# Editing a minibinder against a Med15 KIX domain protein from Stephania

This site posed a problem of mixed chemistry. Leucine, isoleucine, methionine and phenylalanine side chains offered a nonpolar surface, but they lay among lysines, arginines and glutamates, and beside a loop with exposed backbone groups. A binder had to cover the greasy part while accommodating the polar groups around it.

The target was a Mediator complex subunit 15 KIX domain-containing protein from Stephania, possibly represented by only part of its sequence, and the binder was a 91-residue minibinder. Every structure and outcome here was computed, and no judgment of binding was checked by experiment.

Target sequence: MRMVSRRSERVEPPPPHFPNWRAQLDPASRSRIINKIMETLRRHLPISGPEGLIELQKIAVRFEEKIFDSASSQTDYLRKLSLKMLTMETKSQSTGGHNSSQASSAT

Starting binder: MLSEEEIERTVRWLLLEFIDLGGDDEEGERQLIRIIKDLKKEGSREDALYILDRAEDVVEENPEEYEEILGNPRVRRAFREFVRKARRELQ

Folding the sequences together gives this model.
């Protein structure tokens, strides 16, 4: 029926009237990101006790929450998180590079 | 007892998390102080105090790298206040 040709795909039942990118980001994606942050924190800190690990998880949640709240779009959110993870890894390399500084201080 | 490598890595992590969590945020500040208190459990009180001293030194020694702290008066004050509060919690 040509009369209803605008109906195909075009009459998608409109989602709620709040096109907030945050509502479109699924909770599983946020959880995976939080777990990735937590794993990175655990690699770089000398914290192994159960209370400390709980606090690290809270830090990971808080960090993700701040990025989620401050980002302007899902693309911006993912970019800020990727830059954070890269910065954490890069700083870890710089700390590892400081091994030679520690060796020289031994003299 | 924490090794020098663990201390330096923790210092740089602490500075990154302070910047990203917003030390001007009471909840973020409390979370970071709890981590510092847990470092006392993993190493010693002296290790945790040394980490705080090193954090201040690293910021001042690397002003371009830590412009997000030094270049913003609110963040700079929040950082100094955070360090003072963390020291008190270790006393």
């Amino acid at each position: 029926m040509r009369m209803v040709s605008r109906r195909s795909e075009r009459v998608e039942p409109p989602p709620p009237h709040f096109p907030n990118w945050r509502a479109q980001l699924d909770p599983a994606s946020r959880s995976r990101i939080i777990n990735k942050i937590m794993e990175t924190l655990r690699r770089h800190l000398p914290i192994s006790g159960p209370e400390g690990l709980i606090e690290l998880q809270k830090i990971a949640v808080r960090f993700e929450e701040k990025i989620f709240d401050s980002a302007s779009s899902q693309t911006d959110y993912l970019r800020k998180l990727s830059l954070k993870m890269l910065t954490m890894e890069t700083k870890s390399q710089s700390t590892g590079g400081h091994n030679s500084s520690q060796a020289s201080s031994a003299t | 007892m924490l090794s020098e490598e663990e201390i330096e890595r923790t210092v740089r992590w602490l500075l990154l998390e302070f910047i990203d969590l917003g030390g001007d945020d009471e909840e973020g500040e409390r979370q970071l102080i709890r981590i510092i208190k847990d470092l006392k459990k993993e190493g010693s009180r002296e290790d945790a105090l040394y980490i705080l001293d090193r954090a201040e030194d690293v910021v001042e020694e690397n002003p371009e790298e830590y412009e997000e702290i030094l270049g913003n008066p609110r963040v700079r004050r929040a950082f100094r206040e955070f360090v003072r509060k963390a020291r008190r919690e270790l006393q």

The starting design met the target mainly through its first two helices. Binder residues Trp13, Ile35 and Leu39 lay against the nonpolar surface, while Glu17, Asp20, Asp25 and Glu27 paired with basic target side chains. Each mutant was built on, and compared with, the best design so far, called the template.

## Mutant 1: L16K

L16K gave a large predicted loss. Leu16, on binder helix 1, had rested against target Thr87 and Met88, and with lysine there the complex could not be modelled reliably. The edit exchanged a nonpolar contact for a positive charge near target Lys84 and Lys91, which may have been unfavorable in this particular template. Without a dependable pose, the cause remained uncertain. The starting design stayed as the template.

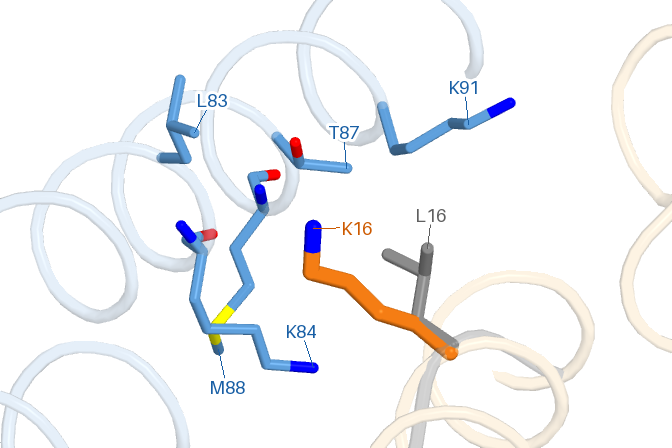
L16K overlaid on the template's pose near target Thr87, Met88 and Lys91, with the old side chain in gray, the new one in orange and target residues in blue. These views use one predicted model apiece and draw its polar contacts as dashes; the description keeps to bonds found in a majority of the models.

## Mutant 2: E17K

Predicted binding was sharply reduced by E17K. Glu17, also on binder helix 1, had formed a salt bridge with target Lys84, and the mutant yielded no trustworthy binding arrangement. Reversing the charge probably replaced an attraction with repulsion between two lysines. The edit was discarded.

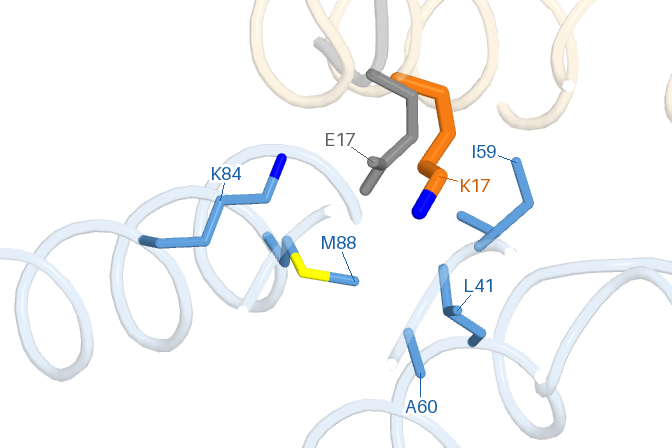
E17K superimposed on the template's pose, beside target Leu41, Ile59, Lys84 and Met88.

## Mutant 3: L16D and G28S

With L16D and G28S together, predicted binding was essentially unchanged. Binder position 16 gave up its packing on target Thr87 and Met88, and the new aspartate formed a salt bridge with target Lys91. On binder helix 2, Gly28 had only grazed target Arg62, whereas Ser28 hydrogen-bonded to it.

The new polar contacts may have offset the lost packing, although the separate effects of the edits could not be resolved. Leucine was evidently not the only workable residue at position 16. Neither edit was retained.

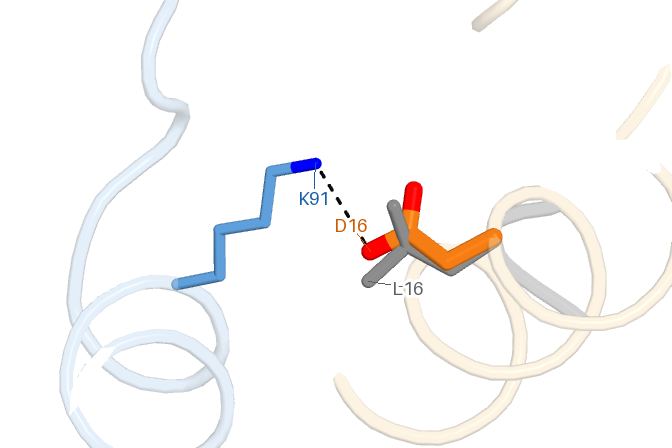
L16D and target Lys91, with the previous binder overlaid on the mutant's pose.

## Mutant 4: D20T

The modelled interaction got weaker with D20T. Asp20 of binder helix 1 had both leaned on target Phe63 and formed a salt bridge with target Lys84. The threonine mutant could not be placed with confidence. Threonine is uncharged, and its β-branched side chain is not especially suited to helices, so losing the ion pair was a likely cause and poorer helix geometry a possible one. Asp20 was kept.

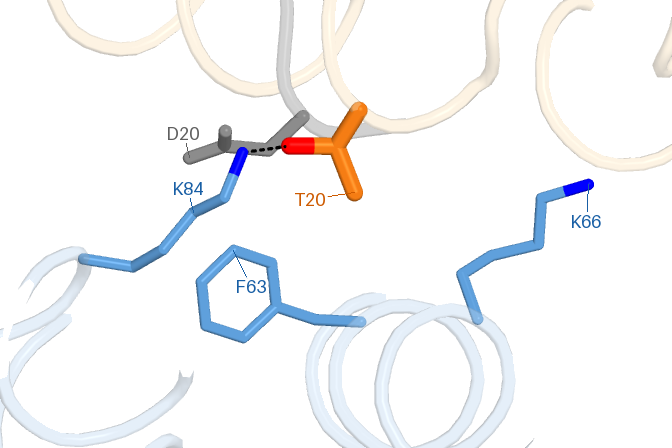
D20T with target Phe63, Lys66 and Lys84.

## Mutant 5: L21I and D25I

The pair L21I and D25I was far inferior by the score. Binder Leu21, on helix 1, had made only glancing contact with target Arg62 and Lys66, while Asp25, in the following loop, had formed salt bridges with both. No reliable complex emerged for the mutant.

Isoleucine at position 25 could not compensate those positive charges, which was a plausible explanation. The altered branching at position 21 might also have contributed, so the loss could not be assigned to either edit alone. Both were dropped.

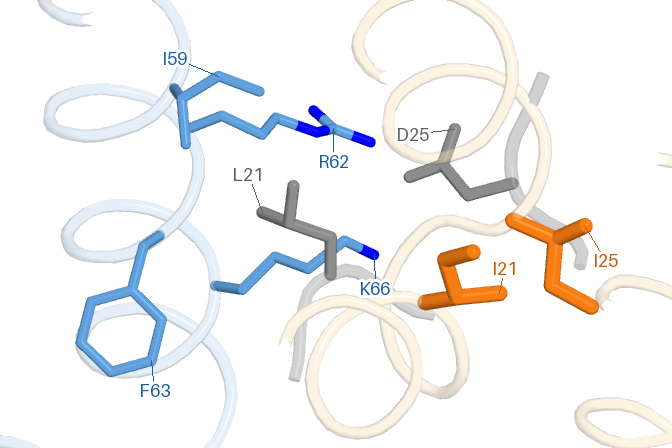
L21I and D25I laid onto the template's pose, near target Ile59, Arg62, Phe63 and Lys66.

## Mutant 6: Q31L

Predicted affinity increased with Q31L. Gln31, on binder helix 2, had packed against target Lys58, Ile59 and Arg62, and leucine kept the same neighbors. Elsewhere, binder Leu32 came into contact with target Ile59, and binder Glu17 with target Phe63.

Lysine and arginine carry their charges at the ends of hydrocarbon stems. Together with Ile59, those stems probably made a surface better matched by leucine than by a polar amide. This mutant became the template.

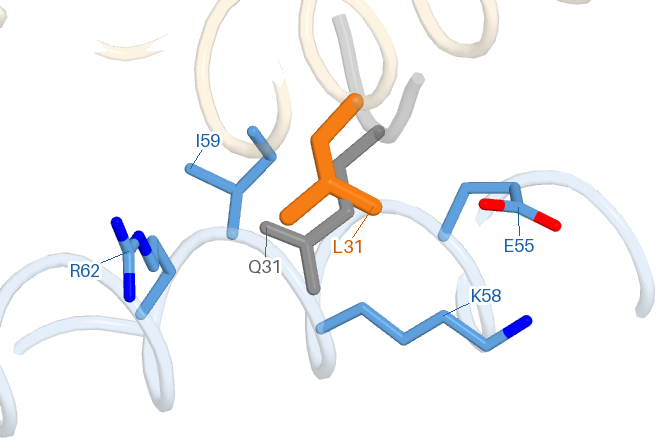
Q31L among target Glu55, Lys58, Ile59 and Arg62.

## Mutant 7: R9N

R9N led to a predicted loss. In the template, Arg9 of binder helix 1 lay against target His44 and Ser92, whereas Asn9 only brushed His44. The shorter side chain apparently lacked the reach to maintain that packing. Since arginine had made no salt bridge to the target, its length may have mattered more than its charge. The template was left as it was.

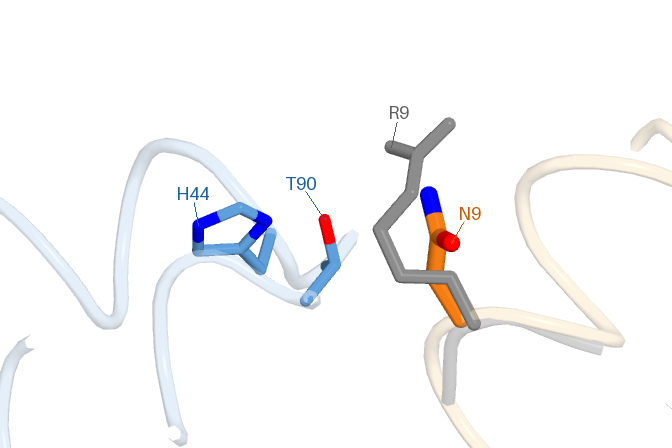
R9N near target His44 and Thr90, with the previous binder superimposed on the mutant's pose.

## Mutant 8: E42N

For E42N, predicted affinity decreased. Glu42, on binder helix 2, had packed on Pro46 and Ile47 of a target loop while hydrogen-bonding to the backbone of Ser48 and Gly49 and to the Ser48 side chain. Asparagine retained only the bond to the Ser48 side chain. Binder Glu6 also lost contact with target Pro46.

A carboxylate is well suited to accepting hydrogen bonds from successive backbone NH groups, and the shorter, neutral amide seemed unable to do the same job. The edit was not carried forward.

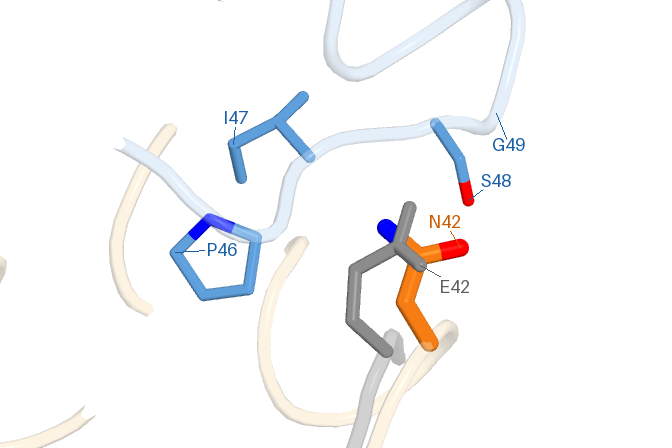
E42N beside the target loop of Pro46, Ile47, Ser48 and Gly49.

## Mutant 9: W13M

W13M produced a large predicted gain. In the template, Trp13 of binder helix 1 touched target Leu41 and Leu45. Methionine preserved those contacts and also reached target His44 and Met88. Nearby, binder Thr10 gained packing on target Pro46 and binder Glu17 on target Leu41, although binder Glu6 no longer touched Pro46.

The smaller residue thus engaged more of the site. A flexible thioether chain could presumably follow this surface more closely than a rigid indole and let the helix settle against it. The new template carried Q31L and W13M.

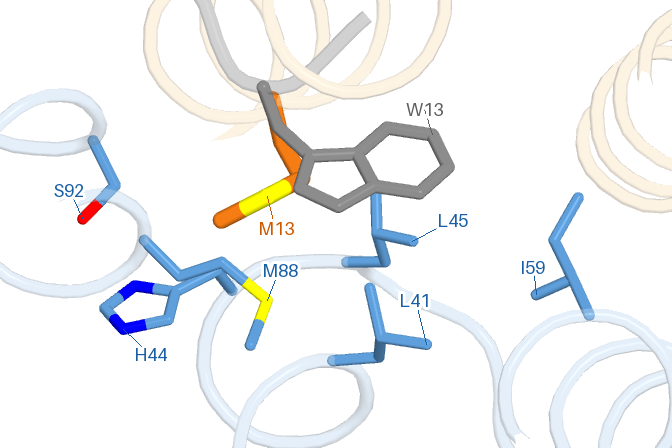
W13M with target Leu41, His44, Leu45, Ile59 and Met88.

## Mutant 10: L21M

Predicted binding was reduced by L21M. Binder Leu21 by now packed against target Phe63 and Lys66, but Met21 lost Phe63 and made only marginal contact with Lys66. Binder Glu42 gained packing on target Ser48, without rescuing the result. Leucine's compact, branched end appeared to fit this spot better than an unbranched chain, so the benefit of methionine at position 13 did not transfer. Leu21 stayed.

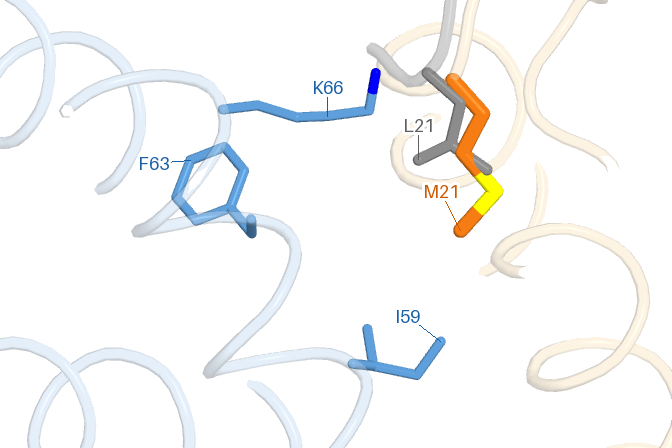
L21M next to target Ile59, Phe63 and Lys66.

## Mutant 11: D38H

D38H left predicted affinity about where it was. Asp38, on binder helix 2, had touched target Gly52, and histidine extended that contact to target Glu51 and Glu55. Meanwhile, binder Glu27 lost its salt bridge with target Arg62, and binder Glu42 lost its packing on target Pro46.

Removing a carboxylate near acidic target residues might have helped locally, only to be balanced by the losses elsewhere. It was also possible that the position simply mattered little. The edit was not adopted.

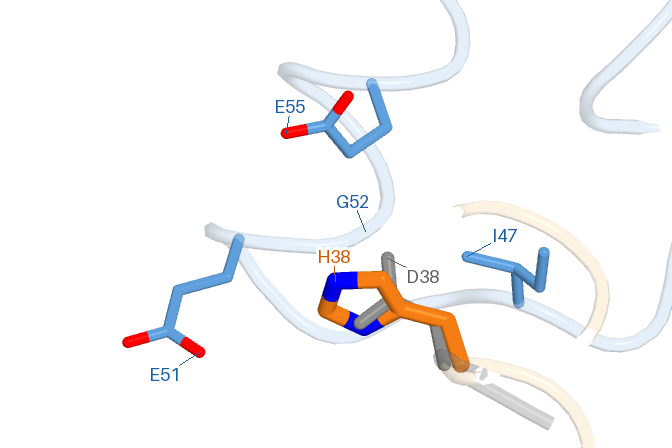
D38H facing target Ile47, Glu51, Gly52 and Glu55.

## Mutant 12: L2F and L16K

The combination of L2F and L16K was superior by the score. Near the binder's N-terminus, Phe2 packed on target Pro46, as Leu2 had. Lys16 replaced leucine's packing on target Thr87 and Met88 with hydrogen bonds to the backbone of target Thr87 and Thr90. Binder Glu42 lost its contact with Pro46.

Aromatic rings often stack well on proline, and a lysine amine can bond to free carbonyls at the end of a helix, so either edit could have helped. L16K alone had caused a large predicted loss in the starting design, but here it accompanied Q31L, W13M and L2F. Its effect therefore seemed to depend on context, and neither new edit could take sole credit. Both entered the template.

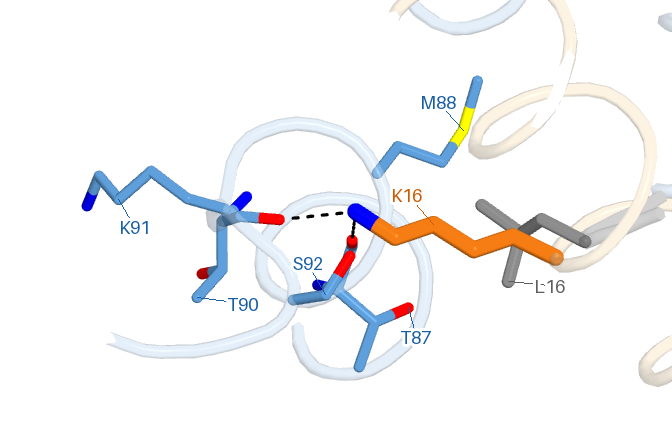
L16K with target Thr87, Met88, Thr90, Lys91 and Ser92.

## Mutant 13: L21M

On the updated template, L21M made the modelled interaction much weaker. Binder Leu21 had packed on target Phe63 and Lys66. This time methionine kept Phe63 and made a hydrogen bond to Lys66 through its backbone, but no longer packed on that lysine. Binder Lys16 lost its bond to the target Thr90 backbone and binder Leu31 lost target Arg62, while binder Ile35 gained target Ile47.

These scattered changes suggested a small shift of the binder, though they did not fully explain the size of the loss. Leucine had now been preferred in both backgrounds and was retained.

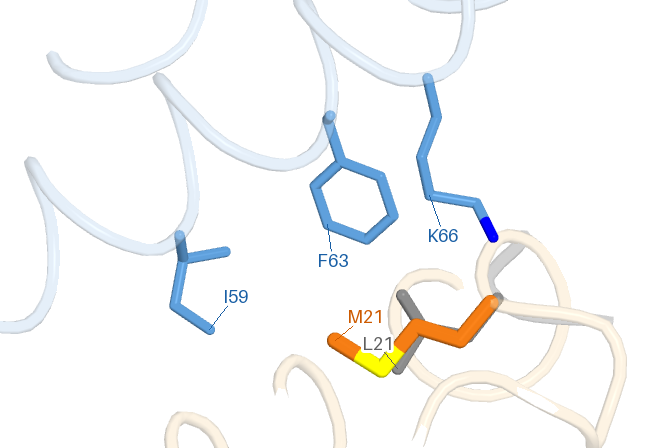
L21M alongside target Ile59, Phe63 and Lys66.

## Mutant 14: E42A

A large predicted loss followed E42A. Binder Glu42 had packed on target Ile47 and hydrogen-bonded to the Ser48 side chain and the backbone of Ser48 and Gly49. The alanine mutant had no dependable pose, and its methyl group could not have made any of those bonds. Together with the milder loss for asparagine, which had kept some hydrogen bonding, this suggested that Glu42 anchored the binder to the loop. The edit was rejected.

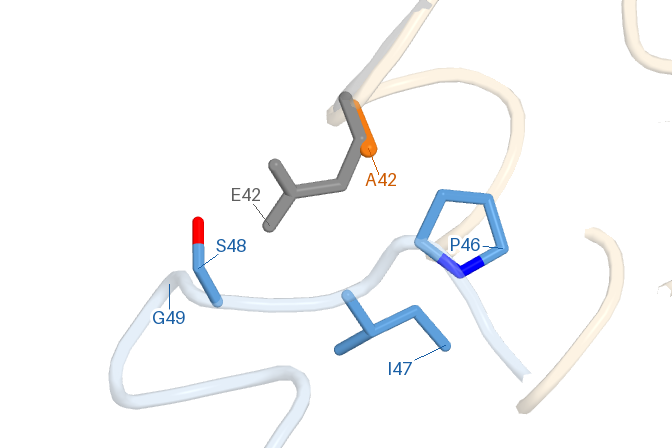
E42A overlaid on the template's pose at target Pro46, Ile47, Ser48 and Gly49.

## Mutant 15: L32Y

Predicted affinity decreased steeply with L32Y. Leu32, on binder helix 2, had packed against target Ile59, and the mutant's placement on the target was uncertain. Tyrosine's larger ring and polar hydroxyl may have crowded the nonpolar interface or disturbed packing between the binder's own helices. The model could not distinguish these possibilities, and the template kept Leu32.

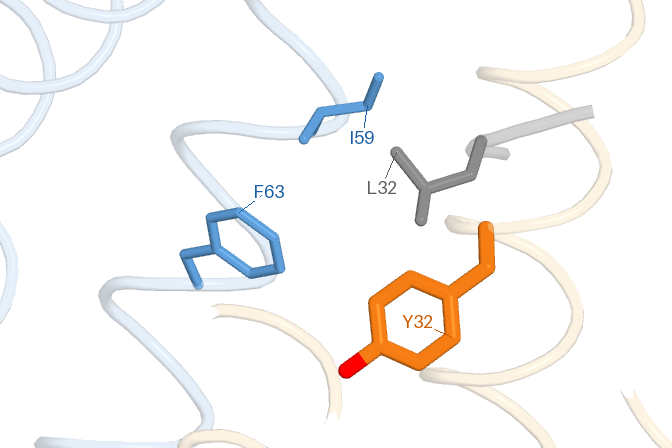
L32Y near target Ile59 and Phe63.

## Mutant 16: F2E

By the score, F2E was greatly inferior. Binder Phe2 had covered target Pro46, and no convincing complex was obtained with glutamate in its place. Both leucine and phenylalanine had supported this contact, so the position appeared to need a nonpolar side chain rather than a strongly hydrated carboxylate. Phe2 remained.

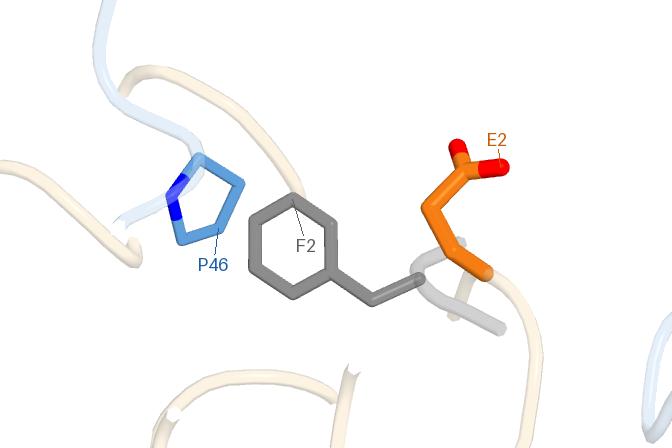
F2E superimposed on the template's pose beside target Pro46.

## Mutant 17: E65Y

With E65Y, the modelled interaction got weaker. Glu65, on binder helix 4, had packed against and hydrogen-bonded to target Ser92. Tyrosine instead touched target Gly97, farther along the C-terminal tail, and binder Lys16 lost its hydrogen bond to the target Thr90 backbone. Glutamate may have helped hold this probably flexible stretch in a position that Lys16 could also engage. The edit was set aside.

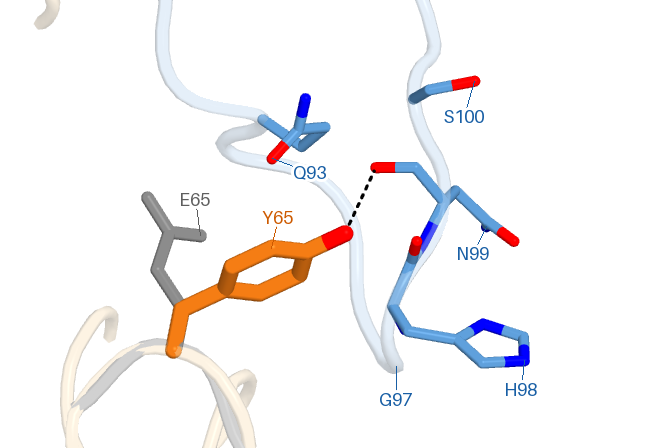
E65Y near target Gln93, Gly97, His98 and Asn99, with the previous binder laid onto the mutant's pose.

## The final design

The best design overall was mutant 12, carrying L2F, W13M, L16K and Q31L. Its predicted binding was greatly improved over the start, and its interface was modelled with confidence.

Final binder: MFSEEEIERTVRMLLKEFIDLGGDDEEGERLLIRIIKDLKKEGSREDALYILDRAEDVVEENPEEYEEILGNPRVRRAFREFVRKARRELQ

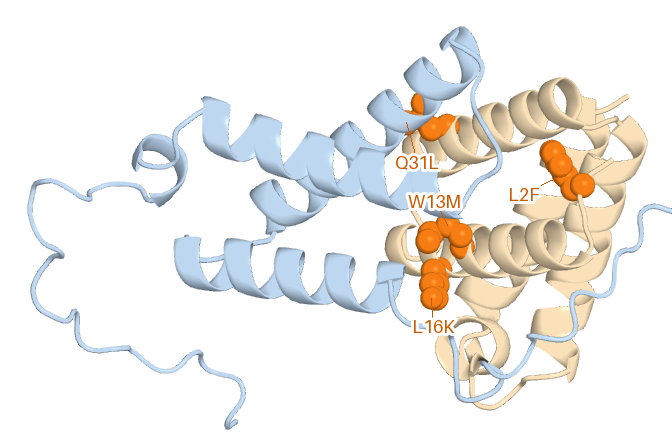
The final complex, with the target in pale blue, the binder in pale orange and side chains that differ from the start as orange spheres.

## What the predictions favored for this target

The predictions favored a nonpolar center in which shape mattered more than bulk. Flexible methionine at binder position 13 suited target Leu41, His44, Leu45 and Met88. Leucine was preferred at binder position 21 against target Phe63 and Lys66, and at positions 31 and 32 around target Ile59. Target Pro46 called for nonpolar cover from binder position 2. Binder Ile35 and Leu39 completed this surface but were never varied.

Around that center, the predictions favored well-placed acids. Binder Glu17 and Asp20 paired with target Lys84, Glu42 held the target loop at Ser48 and Gly49, and Glu65 met target Ser92. Binder Asp25 paired with target Arg62 and Lys66, though it was never edited alone. The long side chain of binder Arg9 suited target His44. Lysine at binder position 16 served as a donor to the target backbone, but was favored only in the company of the other retained edits.

The changes to avoid, according to the predictions, were neutralizing or reversing those acids, shortening binder residues 9 or 42, putting a carboxylate at position 2, and placing methionine at position 21 or tyrosine at position 32.